Editing a nanobody against Anopheles NATD1

Target sequence, from the Anopheles protein NATD1: MSCLLAARTIASRLSTNRRYGTAALAAAAVRNDPKREKFVIALGESDEAYLKYSENRTSNTISLEHTFVPDAGKGKGLGKQLAEAAFQYAIEKQLKVKLECDFTVKYFKDNESKYKAYVTE

Starting binder, a nanobody (VHH): EVQLVESGGGLVQPGGSLTLSCAASGFTFEYTSMAWYRQAPGKKRELVAGINFKGRTDYMDSVKGRFTISRDNAKNSVYLQMNSLRAEDTAVYYCATRDLEGYDDNIVWGQGTLVTVSS

The predicted pose of the binder on its target:
Amino acid sequence: MSCLLAARTIASRLSTNRRYGTAALAAAAVRNDPKREKFVIALGESDEAYLKYSENRTSNTISLEHTFVPDAGKGKGLGKQLAEAAFQYAIEKQLKVKLECDFTVKYFKDNESKYKAYVTE
Amino acid sequence: EVQLVESGGGLVQPGGSLTLSCAASGFTFEYTSMAWYRQAPGKKRELVAGINFKGRTDYMDSVKGRFTISRDNAKNSVYLQMNSLRAEDTAVYYCATRDLEGYDDNIVWGQGTLVTVSS
């Protein structure tokens, strides 16, 4: 059993150079899979990072329940990408967000001014 | 830095009880889920019980009804009340949490506390 150090990313360098068409291959698009109620990022043949949700159309809410990032996805900011996609989906669909997952709580608190009007109990 | 320190392990007879404690520091405890894992000799470490930041709990089947996880946010502590102990509960018990720095899903472990259930 070993201590794992968080890998440092260089994503900030890429974000400042929008004119250069350099794309990190690891920045796979987040996909919404409504049959499984997951936002997913594919990481290979059968591996994925995901955010599990439940949408309630009667109350117009979405509960963000569980985030999983496998070892192959560590150090790439995937939990942040999943949370961002979930919030953008909720805003687009006019859903209020219920936070049930540590990852999405952290994302919300890091971006509280942007999202506080959209979060409910 | 995230630190977890377990205590309360010891030798106990079958049918007995123990309370494990875990003191946590270095992170925002009240917004973080906590868990207890255990590892018996020669076996894989397994999830025993978890408690999320809202206080919702989950248990492995073999301990359900005998073990209770709880948290005290004022003391930055998580507890495992273990009742009706059996020989198969003998293991090193580890407190665990997620280190969400950098939005990675990393597990941080304490040093462990030994529980021995023996007649």

The site included a helical stretch of the target from D102 to D110, the adjoining L99 and E100, strand residue T67, and a glycine- and lysine-rich segment from K74 to K80. The binder's CDR1 met the helix through Y31 and S33, CDR2 lay against target E100, and CDR3 wrapped around target F103. Numbering is sequential along each chain and follows no antibody scheme. All structures and binding effects described here were computed; none were measured.

Trial 1. The edits R56->Y, L100->I and D105->G brought a predicted gain in complex formation. Binder position 56, in CDR2, gave up a faint contact with target E100. In CDR3, isoleucine kept leucine's contacts with target D102, F103 and K106, while glycine lost a backbone hydrogen bond to target K74 and most of the packing on F103. Elsewhere, binder E101 formed a salt bridge with target K106, and binder Y103 hydrogen-bonded to the backbone of target Y107. This trial alone could not apportion the credit. The variant became the current lead.

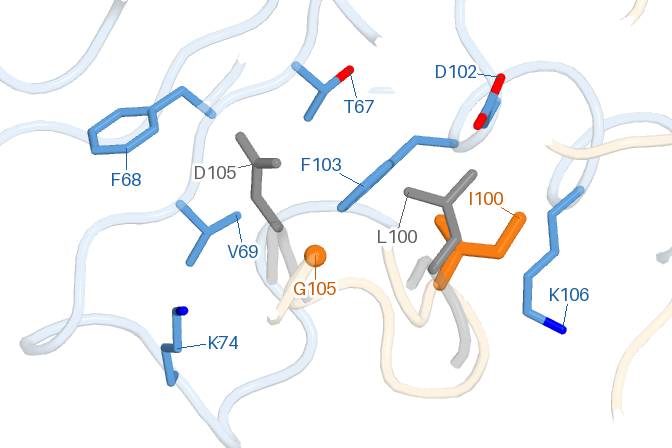
Binder edits L100->I and D105->G, with old side chains in gray, new ones in orange, and target residues, including K74, D102, F103 and K106, in blue. Here and below, any dashes link polar atoms that lie close in one sampled model; the discussion ignores those that don't recur across predictions.

Trial 2. The model estimated that T32->Y left binding about the same. This CDR1 threonine had only grazed target D102, and tyrosine found no steady partner. Binder S33 lost its hydrogen bonds to D102 while binder R98 gained a salt bridge to it, changes that may have offset each other. The edit was not kept.

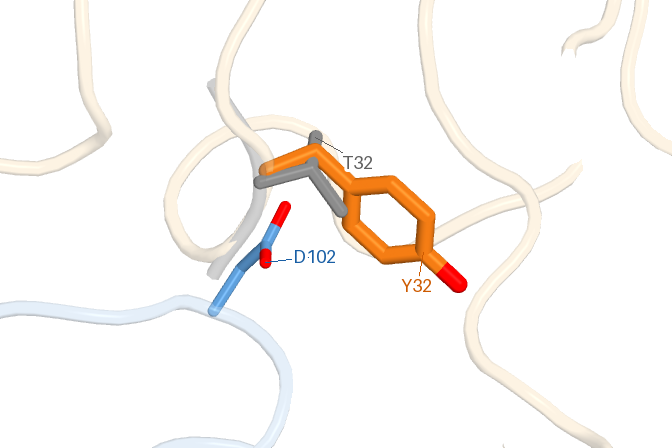
Binder edit T32->Y beside target D102.

Trial 3. Within CDR3, I100->E and D104->W were predicted to disfavor binding. The variant could not be placed reliably, so only the old contacts offered clues. Glutamate would have put a negative charge near target D102 and the nonpolar ring of F103. Tryptophan would have added bulk where aspartate had rested on target K74 and hydrogen-bonded to the G75 backbone. Either could have been responsible, and both were dropped.

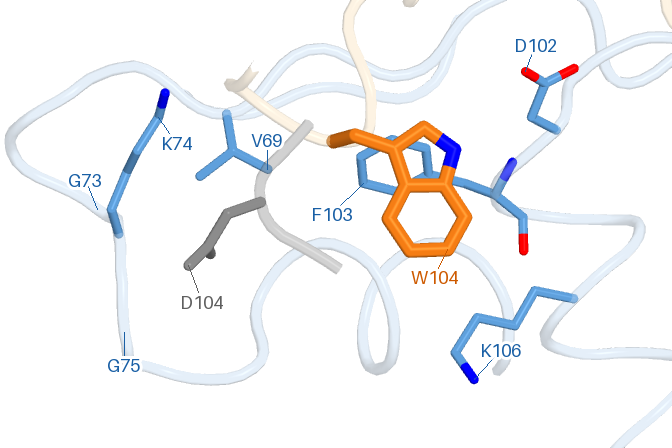
Binder edit D104->W, laid onto the earlier design's pose, near target G73, K74 and G75.

Trial 4. In this binder, R98->K with N106->Q reduced predicted binding. In CDR3, R98 had hydrogen-bonded to the backbone of target C3 and T67 and lain against A6 and F103; lysine only brushed target L4, T67 and F103. Glutamine likewise lost asparagine's hydrogen bond to target K74. Although both edits were conservative, the exact reach and shape of the polar groups probably mattered. A new backbone hydrogen bond between binder Y103 and target G79 did not compensate, and the current lead stood.

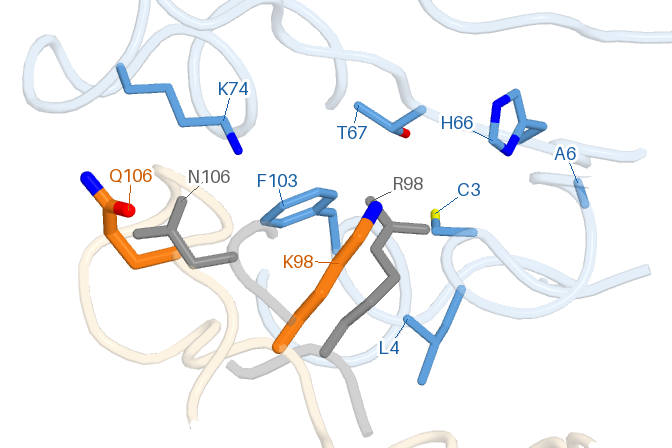
Binder edits R98->K and N106->Q with target C3, T67, K74 and F103.

Trial 5. Set against the current lead, the variant with F53->L, I100->A and D104->F was modelled as a far weaker binder, with no dependable placement. In CDR2, F53 had covered target E100, C101 and V105. The edits shrank the nonpolar side chains at binder positions 53 and 100 and removed the aspartate beside target K74 and G75. Their effects could not be separated, and none was kept.

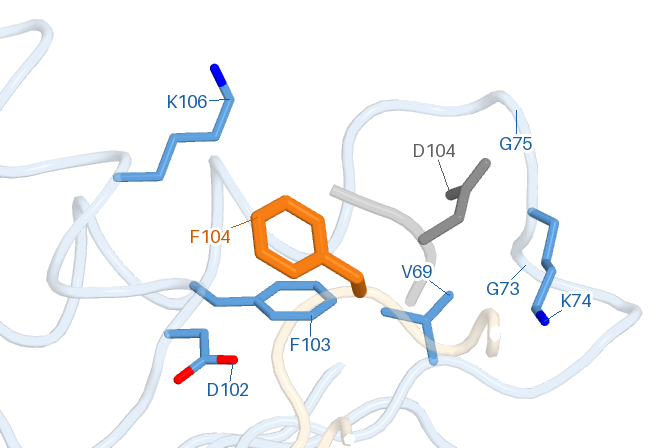
Binder edit D104->F, superimposed on the earlier design's pose, near target V69, K74 and G75.

Trial 6. For I100->L, predicted affinity was greatly improved. The restored leucine touched the same target residues, D102, F103 and K106. Binder R98 actually lost its contacts with target T67 and F103, and binder Y103 its hydrogen bond to target Y107, so the contacts did not explain the gain. Leucine, which branches farther from the backbone, may simply have fitted better. The variant became the current lead, and it showed that the benefit in trial 1 had come from R56->Y, D105->G or both.

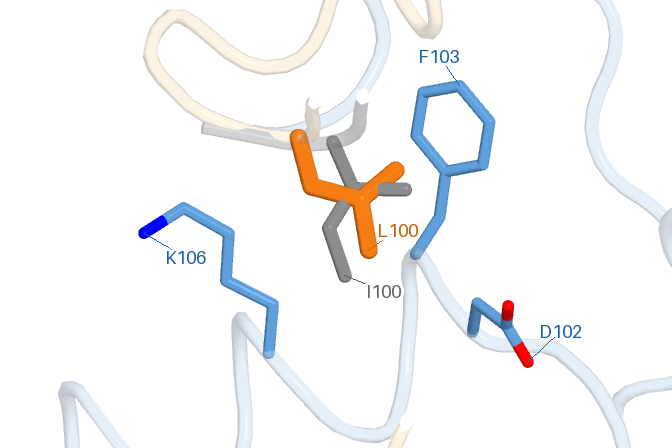
Binder edit I100->L against target D102, F103 and K106.

Trial 7. The computed consequence of S33->L and F53->V was a gain in binding. In CDR1, leucine traded serine's hydrogen bonds to target D102 for packing against target L4 and D102. In CDR2, valine stayed on target E100 but exchanged C101 and V105 for D102. Binder Y56 now reached target E100, although binder K54 lost its salt bridge there. Binder R98 recovered its hydrogen bond to target T67 and paired with D102. Enlarging one side chain while trimming the other may have seated the loops better. Both edits entered the current lead.

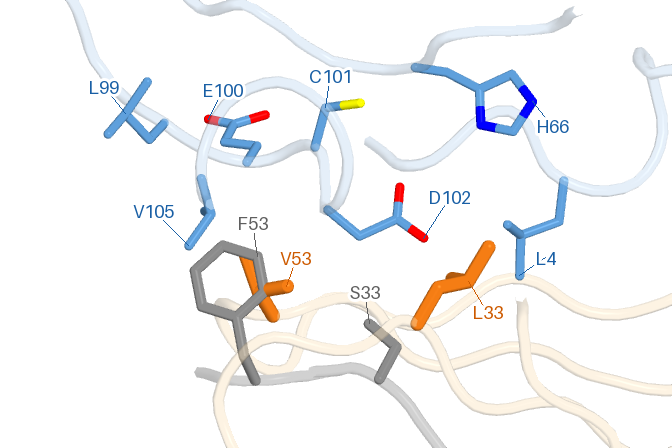
Binder edits F53->V and S33->L with target L4, E100, D102 and V105.

Trial 8. By the model's estimate, Y56->H made little difference to binding. Tyrosine had leaned on target E100, whereas the smaller histidine hardly reached it, suggesting that this CDR2 contact contributed little. The current lead kept tyrosine.

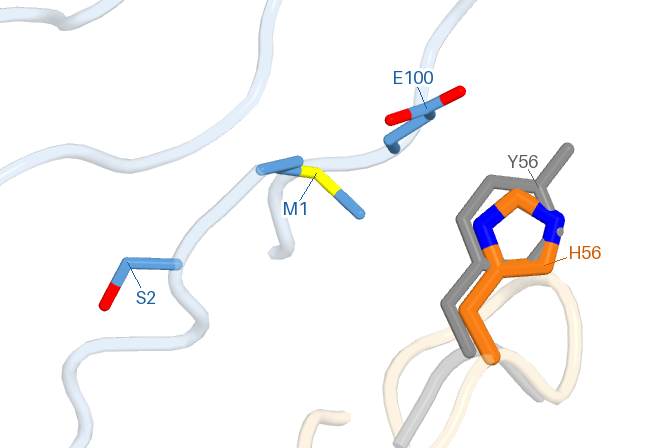
Binder edit Y56->H near target M1, S2 and E100.

Trial 9. Y31->I in CDR1 and Y103->I in CDR3 were together predicted to disfavor binding strongly. No reliable complex emerged. Binder Y31 had rested on target V105 and K109, while binder Y103 had spanned target G79, K80, F103, K106 and Y107 and hydrogen-bonded to D110. Isoleucine lacks both the broad ring and the hydroxyl, which plausibly explained the loss, though neither position was tested alone. Both tyrosines stayed.

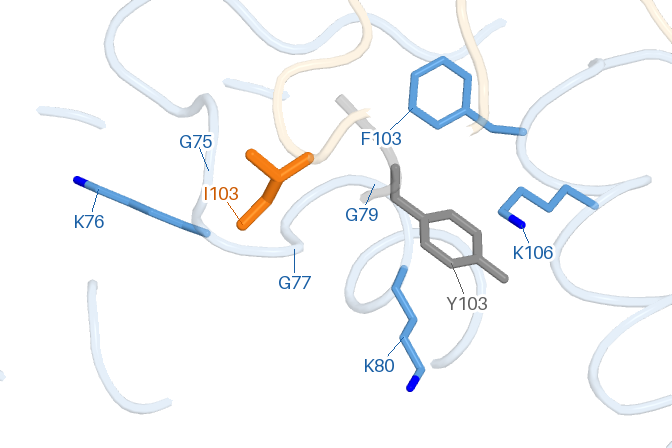
Binder edit Y103->I, laid onto the earlier design's pose, among target G79, K80, F103 and K106.

Trial 10. In this binder, L100->G sharply reduced predicted binding and left the placement uncertain. Glycine removed the side chain that had sat against target D102, F103 and K106, probably leaving a gap at the helix and perhaps loosening CDR3. Leucine was retained.

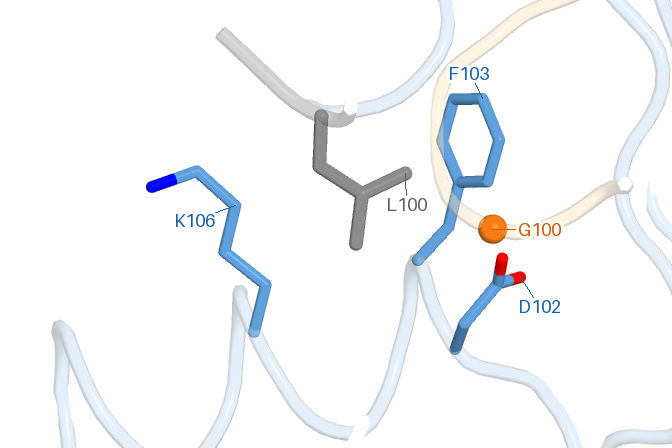
Binder edit L100->G, overlaid on the earlier design's pose, with target D102, F103 and K106.

Trial 11. The V53->R variant was expected to bind far more weakly than the current lead. Valine had nestled against target E100 and D102. Arginine instead touched target V105, hydrogen-bonded to the L99 backbone and formed a salt bridge with E121. Binder K54 regained its salt bridge to target E100, but both it and binder Y56 lost their packing there. The new polar contacts apparently did not repay the disturbed CDR2 packing or the cost of stripping water from a charged group. The edit was discarded.

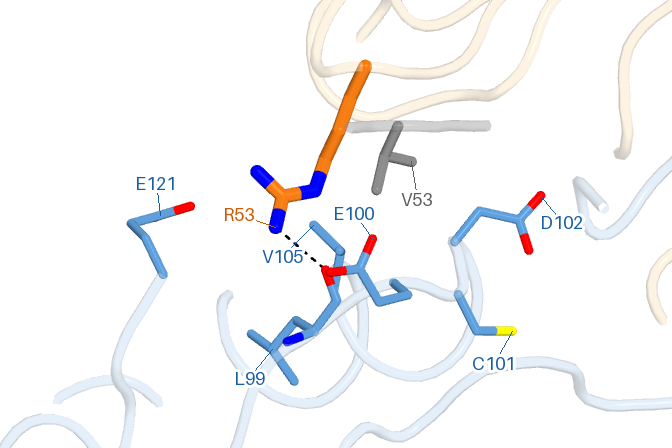
Binder edit V53->R with target L99, E100, V105 and E121.

Trial 12. With Y31->D, N52->T and R98->H, predicted affinity was severely compromised. The binder shifted on the target. Aspartate kept tyrosine's partners and added a salt bridge to target K109, and threonine met target S2 where asparagine had skimmed E100. Histidine hydrogen-bonded to target D102 but lost arginine's salt bridge there and its contacts with T67 and F103. A need for the long, charged arginine would also have fitted trial 4, but neither trial isolated it. The current lead was unchanged.

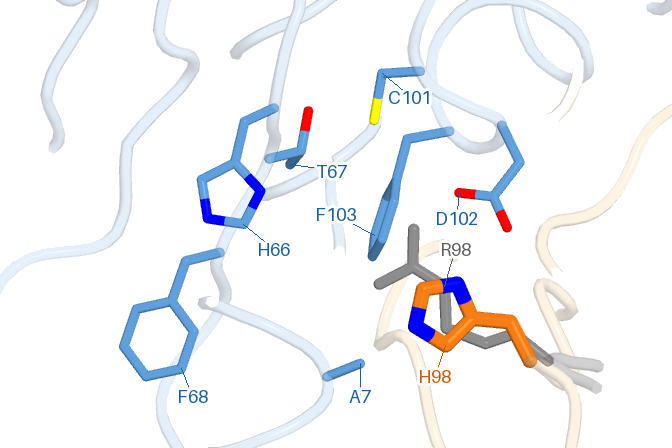
Binder edit R98->H near target T67, D102 and F103.

Trial 13. Y59->D made no appreciable difference to predicted complex formation. Neither residue at this CDR2 position held a steady contact with the target, which probably explained why so large a chemical change was tolerated. It was not carried forward.

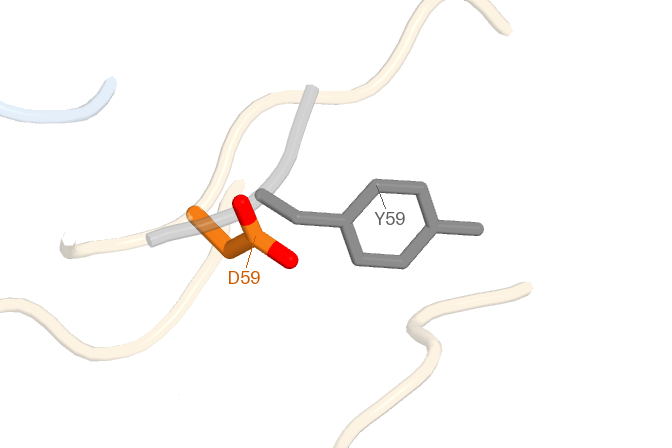
Binder edit Y59->D, with no target residue close enough to be drawn.

Trial 14. The model estimated that L100->V diminished binding. Valine still met target D102, F103 and K106, but the binder moved, and its E101 gained a salt bridge to K106. Like isoleucine, valine branches next to the backbone, and the two results suggested that this spot required leucine's shape as well as its nonpolar character. The current lead kept leucine.

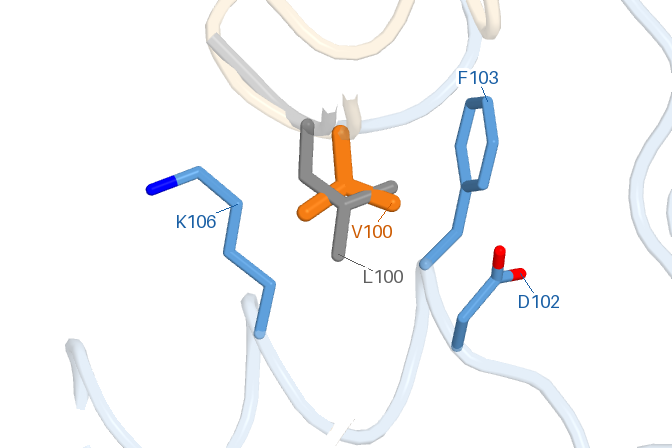
Binder edit L100->V against target D102, F103 and K106.

Trial 15. Within CDR2, K54->M and T57->V were computed to disfavor binding. Methionine lay against target E100 as lysine had, and binder position 57 had no steady partner before or after, so the contacts gave no clear explanation. Removing a positive charge beside the acidic E100 was one possible cause. Neither edit was kept.

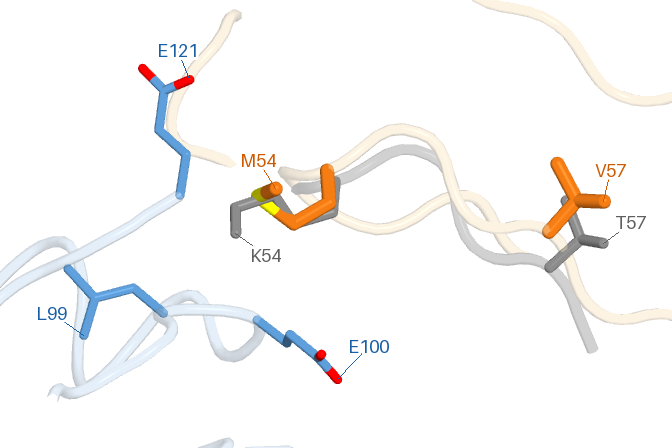
Binder edits K54->M and T57->V with target L99, E100 and E121.

Trial 16. In this binder, T32->Y, L33->S and N106->D together lowered predicted binding. Binder position 32 remained in marginal contact with target D102. Serine regained a backbone hydrogen bond to D102 but gave up leucine's packing on target L4 and D102. Aspartate turned a hydrogen bond with target K74 into a salt bridge, and binder N52 bonded to the backbone of target M1. Lost packing may have outweighed these polar gains, although the edits were not separated. All three were dropped.

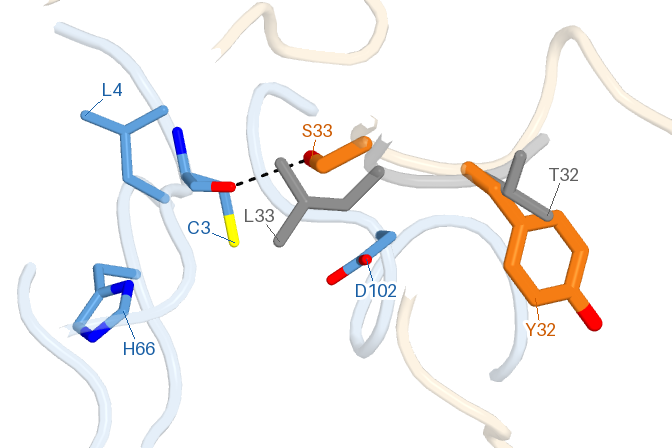
Binder edits L33->S and T32->Y near target L4 and D102.

The best design overall was the one from trial 7. It differed from the start by S33->L, F53->V, R56->Y and D105->G, and was predicted to bind far better, with a confidently modelled interface.

Final binder: EVQLVESGGGLVQPGGSLTLSCAASGFTFEYTLMAWYRQAPGKKRELVAGINVKGYTDYMDSVKGRFTISRDNAKNSVYLQMNSLRAEDTAVYYCATRDLEGYDGNIVWGQGTLVTVSS

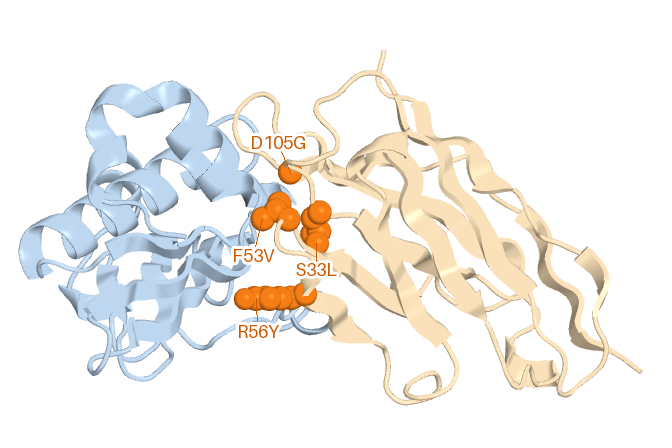
The whole final complex, with the target in pale blue, the binder in pale orange, and side chains that differ from the start as orange spheres.

The predictions favored a binder that fitted closely around target D102, F103 and K106. The clearest requirement was leucine at binder position 100, where isoleucine, valine and glycine each fared worse. Beside it, binder R98 supplied a long cationic side chain for target D102 and the T67 backbone, while binder Y103 and Y31 laid aromatic rings along the helix. Short polar residues, binder D104 and N106, suited the target loop at K74 and G75. Nonpolar L33 and V53 were favored as a pair on the binder, with its K54 kept near target E100. Support for these surrounding choices came mostly from combined edits and was therefore less certain.

The favored binder also carried Y56 and G105, though position 56 accepted histidine, much as position 59 accepted aspartate. The predictions argued against arginine at binder position 53 and, more tentatively, against aromatic bulk at 104 or replacing R98 and the tyrosines at 31 and 103. Above all, they did not favor giving up well-fitted packing for an extra salt bridge or hydrogen bond.